The target was a DUF2591 domain-containing protein from Pseudomonas.

Target sequence: MPAHAPIQPEQSQALSGFVRIYLEELDGPALDWAVAQAAGIKVQIECPQYQNLTRAYRVTSRGLSLFQPSTDWAHAGPLLREYQVALNPEAHYGAEGTENSERWIANIYYSGGEQYTTEPARNELVALCRAVVVTKFGDWVSVPVELSVAPEAAYPSTDAVMP

Starting minibinder sequence: NMEEFFEEYGLDFQAYMNLVREEYEKNDGQLGYAQRMAALAQVIEDQGKDVDEVMEAFEEAMTEYYAQKRAERKEFYAENGIDFMRRQPQ

Modelled complex:
Amino acid sequence: MPAHAPIQPEQSQALSGFVRIYLEELDGPALDWAVAQAAGIKVQIECPQYQNLTRAYRVTSRGLSLFQPSTDWAHAGPLLREYQVALNPEAHYGAEGTENSERWIANIYYSGGEQYTTEPARNELVALCRAVVVTKFGDWVSVPVELSVAPEAAYPSTDAVMP
Amino acid sequence: NMEEFFEEYGLDFQAYMNLVREEYEKNDGQLGYAQRMAALAQVIEDQGKDVDEVMEAFEEAMTEYYAQKRAERKEFYAENGIDFMRRQPQ
Repeated sequence: MPAHAPIQPEQSQALSGFVRIYLEELDGPALDWAVAQAAGIKVQIECPQYQNLTRAYRVTSRGLSLFQPSTDWAHAGPLLREYQVALNPEAHYGAEGTENSERWIANIYYSGGEQYTTEPARNELVALCRAVVVTKFGDWVSVPVELSVAPEAAYPSTDAVMP
Repeated sequence: NMEEFFEEYGLDFQAYMNLVREEYEKNDGQLGYAQRMAALAQVIEDQGKDVDEVMEAFEEAMTEYYAQKRAERKEFYAENGIDFMRRQPQ
């Protein structure tokens, strides 16, 4: 157990806690961190001073390596295989019948044989990651606050202003 | 419906939207989930409501909203003969 990584005292005190985020709102660094927790991947939360970005970093023999399965297929691919996630574009009504949107849906089976279908996500990696997260945490996920207020927690292009 | 939730609990939806817009503009067009929830909590507190009680109701409303969306999508796929996932675990 790492015992000596202190939390920043005053500037991080309001941000040292956890926030509950509904699974379908989970994105960016918070989603990446949640995936690590669900998959049992050891990560540390770091904010390199020169980058001003708080993110999850995988601990390796050569140091810390950014862990970003929601944006990097190299990190997501092993998860797709391990969790046997099915990915499909969202279907909707079009001019000639049903057609695909640019959003993606993931389907996964988890313990007890339950099936979960994600809401349409802005891309397939976000959908995949949310499916992995649900296997451990269900619909509500507690994540470190500092991962959910970072400047790079950018809006999705469709519904970023409203919950 | 977010606006309906605000009306049911006597919350000022326009005040909420103004706070969210101000934070969005202050943060160079970026707004995280924690900041949106802080704006909601601020509106609840400003109107003298119990923050914990209203936030719990909000979480329940969110859960119900997405459950209904899933049911609607399932019905849409059934009506259109789209078999999104055929195989069941053994």

Every structure and effect described here came from a model's predictions, and none was measured.

## Q35M and F76Y

The predicted binding verdict for Q35M with F76Y was steady, and neither was kept. Methionine lay against the target's V149, as glutamine had. F76 had rested on target residues A91, H92 and Y93, whereas tyrosine only grazed H92. The binder shifted, its Y77 gaining a hydrogen bond to the target's E90 while its N80 lost one to Y93, so gains and losses may have cancelled.

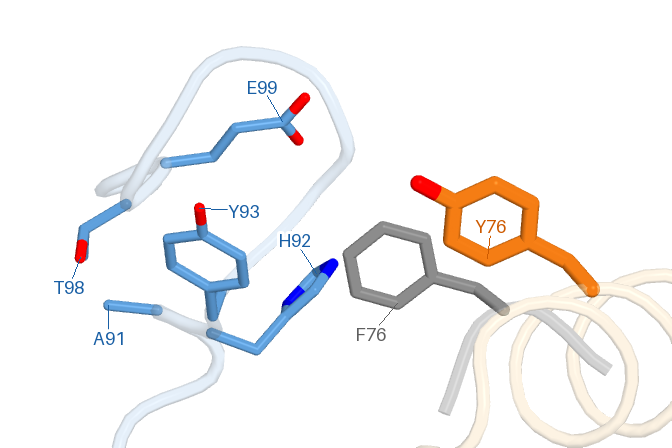
F76Y is shown with the old side chain in gray, the new one in orange, and target residues including A91, H92 and Y93 in blue. Each close-up shows one of several predicted models, with close polar atoms joined by dashes; the text follows the consensus of the predictions, so the two can differ.

## F84L and P89Q

Versus the best design so far, F84L with P89Q was predicted to bind about equally well. In the binder's tail, F84 had touched the target's N88, I105 and N107, and the smaller leucine reached only N88. Position 89 had no stable partner either way. The ring's extra reach seemed dispensable.

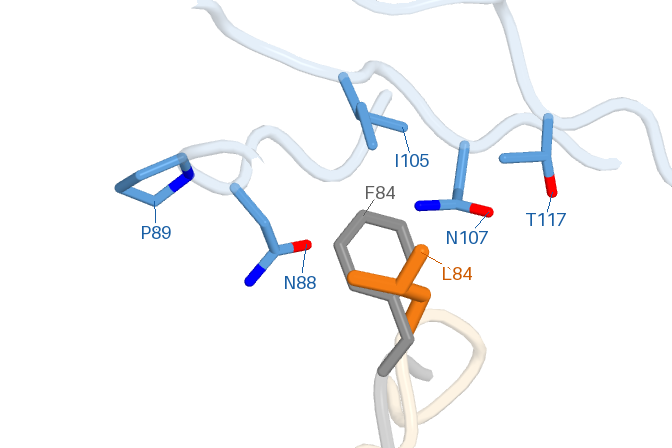
F84L is shown beside target residues N88, I105 and N107.

## L31I and Y77H

For the L31I and Y77H variant, modelled binding was little different. Isoleucine brushed the target's A150 from a loop position that had made no lasting contact. In helix 4, histidine gave up tyrosine's packing against target residues A91 and I105 and just reached T117, apparently at little cost.

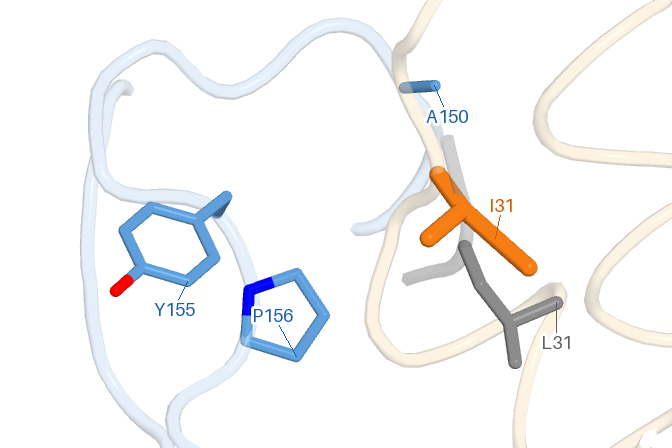
L31I is shown with target residues A150, Y155 and P156.

## M2R and Y77L

The verdict on M2R with Y77L was that predicted binding worsened. M2, in helix 1, had leaned on the target's P163, and Y77 on its A91 and I105. The variant could not be placed reliably, so its contacts were unknown. Adding a charge at one site or removing a ring at the other could have been responsible.

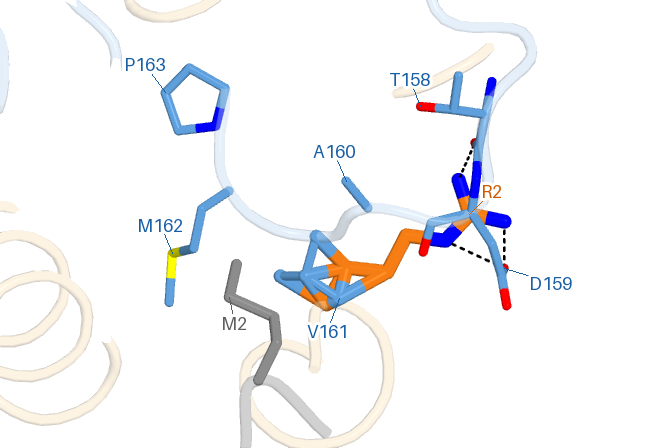
M2R is shown near the target's stretch from T158 to P163.

## M2I and R36L

Against the best design so far, M2I with R36L was expected to bind about as well. Isoleucine stayed on the target's tail, exchanging P163 for V161 and M162. Leucine, in helix 3, lost arginine's salt bridge to the target's E25 and found no replacement, which suggested that this charge pair was not essential.

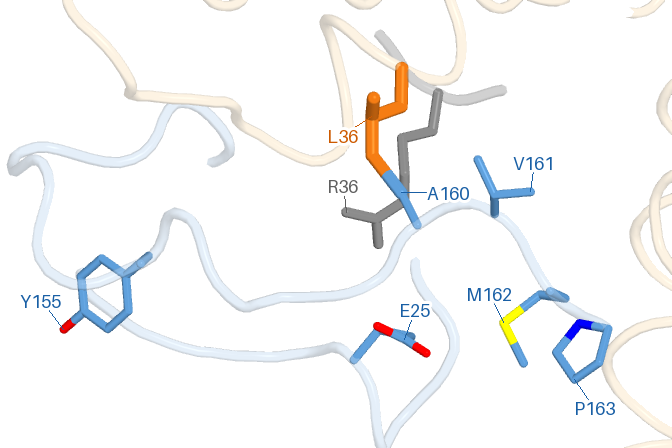
R36L is shown with target residues including E25, Y155 and M162.

## R36P and R73V

For the R36P and R73V variant, computed binding was far worse, and no dependable pose emerged. The arginines had formed salt bridges with the target's E25 and E119, respectively, and R73 had also touched its P120. Since leucine had been tolerated at 36, likelier causes than the missing E25 bridge were proline distorting helix 3, the loss of R73's contacts, or both.

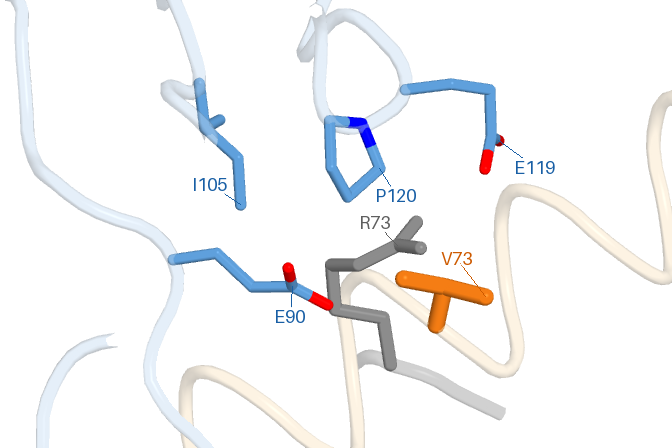
R73V is shown near target residues E119 and P120, with the variant laid onto the earlier design's pose.

## M85F and R87G

With M85F and R87G in the binder's tail, predicted binding held steady. Phenylalanine kept methionine's contacts with the target's N107, Y109 and Q115 and added A86 and I108, while glycine lost arginine's faint touch on Y109. A broader footprint did not, in this case, make a better design.

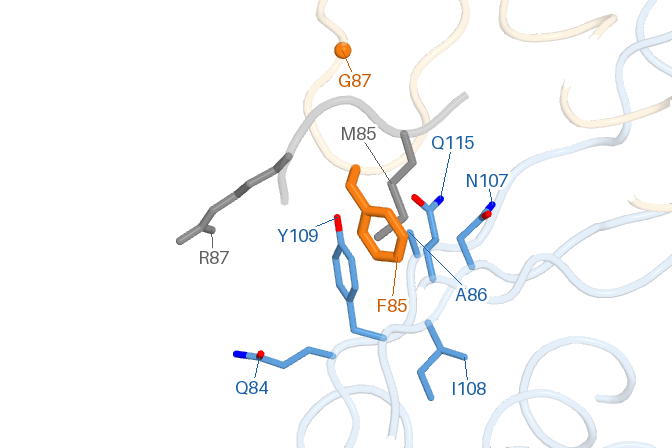
M85F and R87G are shown with target residues including N107, Y109 and Q115.

## R70G and N80S

Compared with the best design so far, R70G with N80S was predicted to bind far worse. From helix 4, R70 had hydrogen-bonded to the target's Y22, while N80 had bonded to its Y93 and touched its T98. The new pose was too uncertain to read. Shorter side chains may have missed those partners, and glycine may also have loosened the helix.

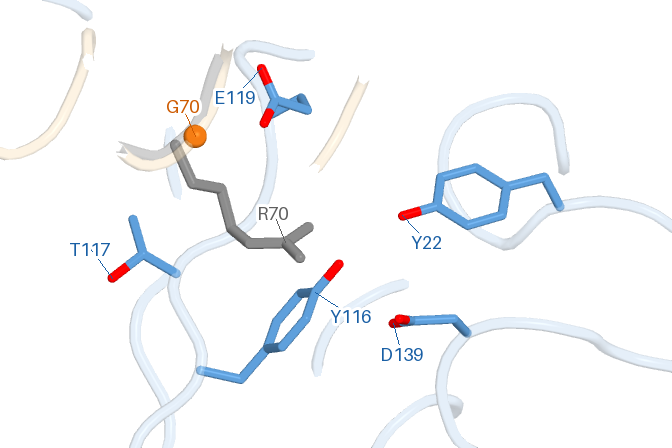
R70G is shown near target residues Y22, T117 and E119, with the variant superimposed on the earlier design's pose.

## Q30W and G32V

For Q30W with G32V, the modelled interface was worse, and the starting design remained the best so far. In the loop before helix 3, Q30 had rested on the target's P151, and G32 had skimmed its S148. No trustworthy placement was found for the variant. The loop may have lacked room for larger residues, or needed glycine's flexibility.

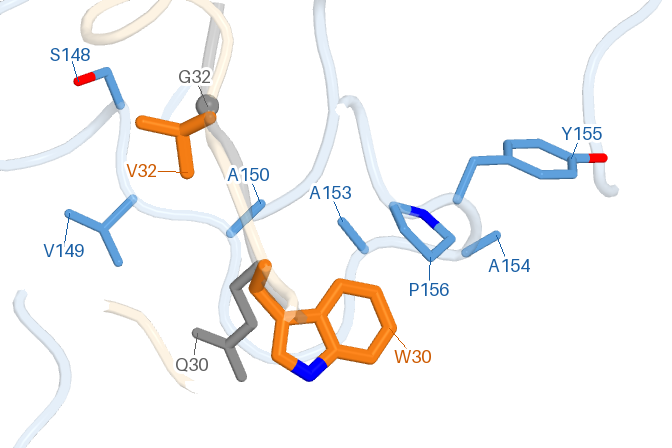
Q30W and G32V are shown with target residues including S148, V149 and A153.

## Q35Y and R87G

The predicted verdict on Q35Y with R87G was a large improvement, and both were carried forward. In helix 3, glutamine had touched only the target's V149, whereas tyrosine also reached I7 and P9, nonpolar partners well suited to a ring. Glycine traded a glancing contact with the target's Y109 for one with N88.

The binder also shifted. Its L19, M37 and E59 settled against the target's I7, V19 and R20, respectively, while its F84 left target residues N88 and N107. Tyrosine seemed the likelier contributor, since R87G had appeared in a neutral variant, but neither mutation was tested alone.

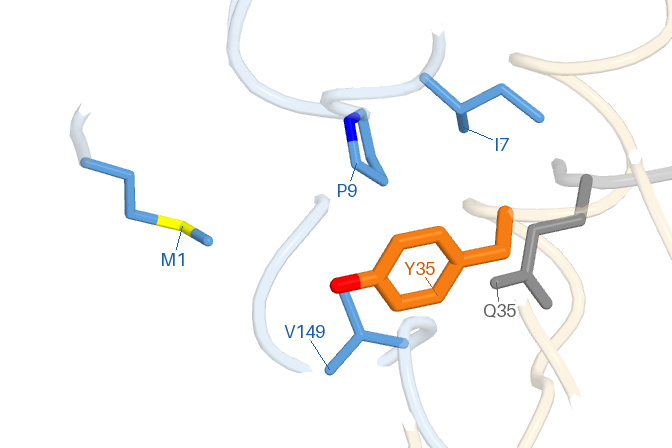
Q35Y is shown with target residues I7, P9 and V149.

## E23K and Y35E

Versus this new best design, E23K with Y35E was computed to bind far worse. E23, in helix 2, had lain against the target's I7, and Y35 against its I7, P9 and V149. Neither replacement held a contact, and the pose moved, undoing the packing gained by the binder's L19, M37 and E59. Glutamate was plausibly a poor match for that nonpolar patch, though lysine may have shared the blame.

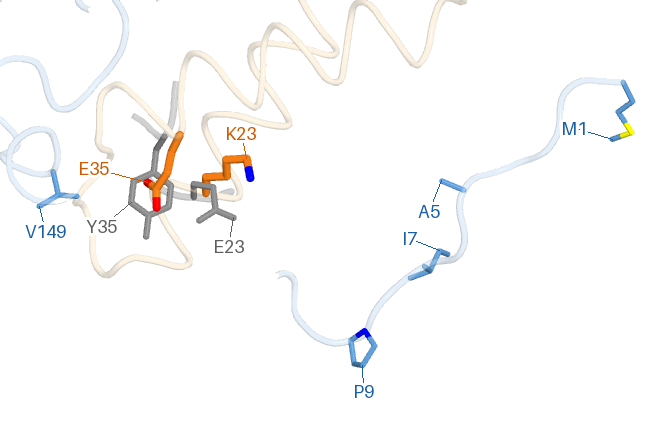
Y35E and E23K are shown with target residues including I7, P9 and V149.

## Y9Q and M85I

For the Y9Q and M85I variant, predicted binding was far better, and both mutations were kept. Position 9, in helix 1, had no consistent contact before or after. Methionine had touched the target's Y109 and Q115, and isoleucine retained only Q115. These contacts did not explain the gain.

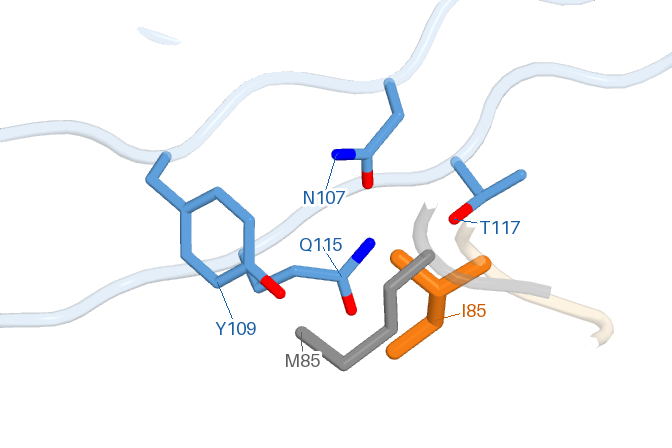
M85I is shown beside target residues N107, Y109, Q115 and T117.

## Y35Q and Q42E

With Y35Q and Q42E in helix 3, expected binding worsened, and the pair was dropped. Y35 had covered the target's I7 and P9, and Q42 had also met I7. Both positions disengaged, and as the pose changed, the binder's L19 lost the target's H4 and I7, and its A34 lost V149. Weaker packing near the target's N terminus again offered a likely explanation.

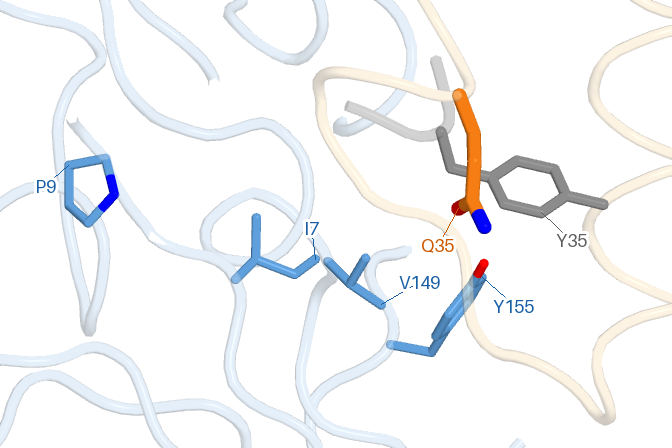
Y35Q is shown with target residues I7, P9, V149 and Y155.

## M2F and R86T

Relative to the best design so far, M2F with R86T was predicted to bind better, and it took the lead. M2 by now had no regular partner, and phenylalanine only grazed the target's P163. Threonine packed against the target's N88, replacing a backbone hydrogen bond.

Nearby, the backbones of the binder's I85 and G87 gained hydrogen bonds to the target's N107 and A91, respectively. The binder's N80 also met the target's Y93, while its Q30 left P151. A better-seated tail may have helped, although the two mutations' effects could not be separated.

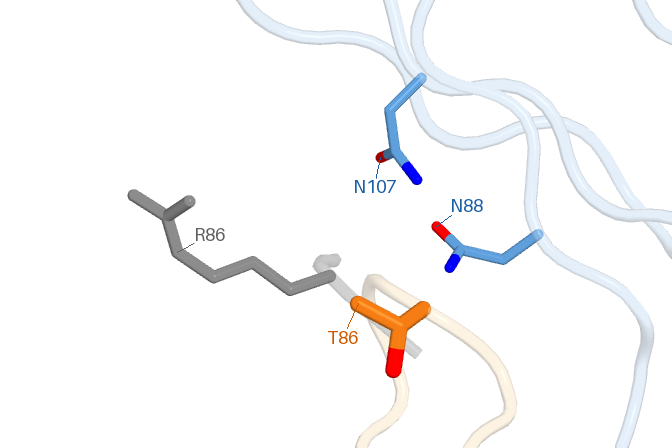
R86T is shown beside target residues N88 and N107.

## Y35N and Q88R

For the Y35N and Q88R variant, modelled binding was far worse, and neither was retained. Asparagine lost tyrosine's hold on the target's I7 and P9, and arginine lost glutamine's hydrogen bond to the backbone of the target's P89. The binder moved, pulling its L19 off the target's H4 and its Y33 off R20. Either mutation could have done the damage.

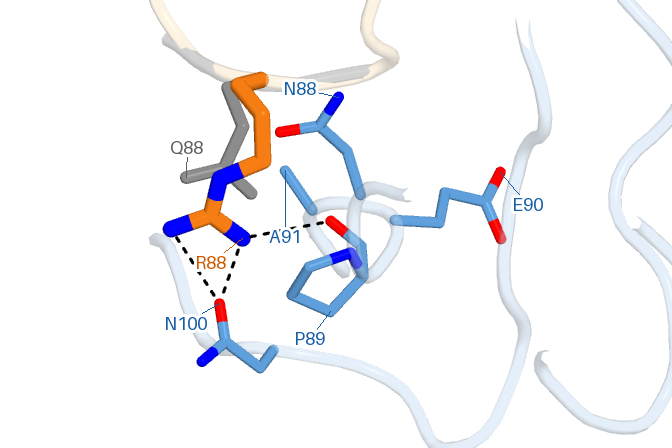
Q88R is shown with target residues including N88, P89 and E90.

## The overall best design

The best design carried M2F, Y9Q, Q35Y, M85I, R86T and G87 in place of R87. It was predicted to bind far better than the start, with a confidently modelled interface.

Final sequence: NFEEFFEEQGLDFQAYMNLVREEYEKNDGQLGYAYRMAALAQVIEDQGKDVDEVMEAFEEAMTEYYAQKRAERKEFYAENGIDFITGQPQ

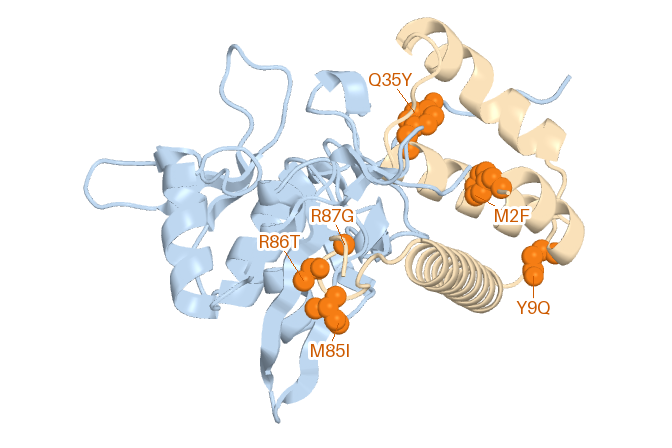
The whole final complex is shown with the target in pale blue, the binder in pale orange, and side chains that differ from the start as orange spheres.

## What the predictions favored

The predictions favored tyrosine at binder position 35, against the target's I7 and P9, with the binder's nonpolar L19, A38 and A39 sharing that patch. Methionine was no better than glutamine there, and every variant replacing the tyrosine with glutamate, glutamine or asparagine fared worse, though each carried another mutation. Next door, the binder's Y33 and A34 combined packing with backbone hydrogen bonds to the target's S148.

Along helix 4, the favored design paired opposite charges, E59 with the target's R20, and R70 and R73 with its E119. Large side chains supplied packing, with M62 on the target's W140, Y66 on its Y22, F76 on its Y93 and Y77 on its I105. The binder's tail did best with I85, T86, G87 and Q88, held largely by hydrogen bonds involving backbone, and a variant with more bulk at 85 gained nothing.

Besides losing Y35, the changes to avoid were those that came in unfavorable pairs: proline or glycine in a helix along with the loss of R73 or R70, larger residues at 30 and 32, and arginine at 2 with leucine at 77.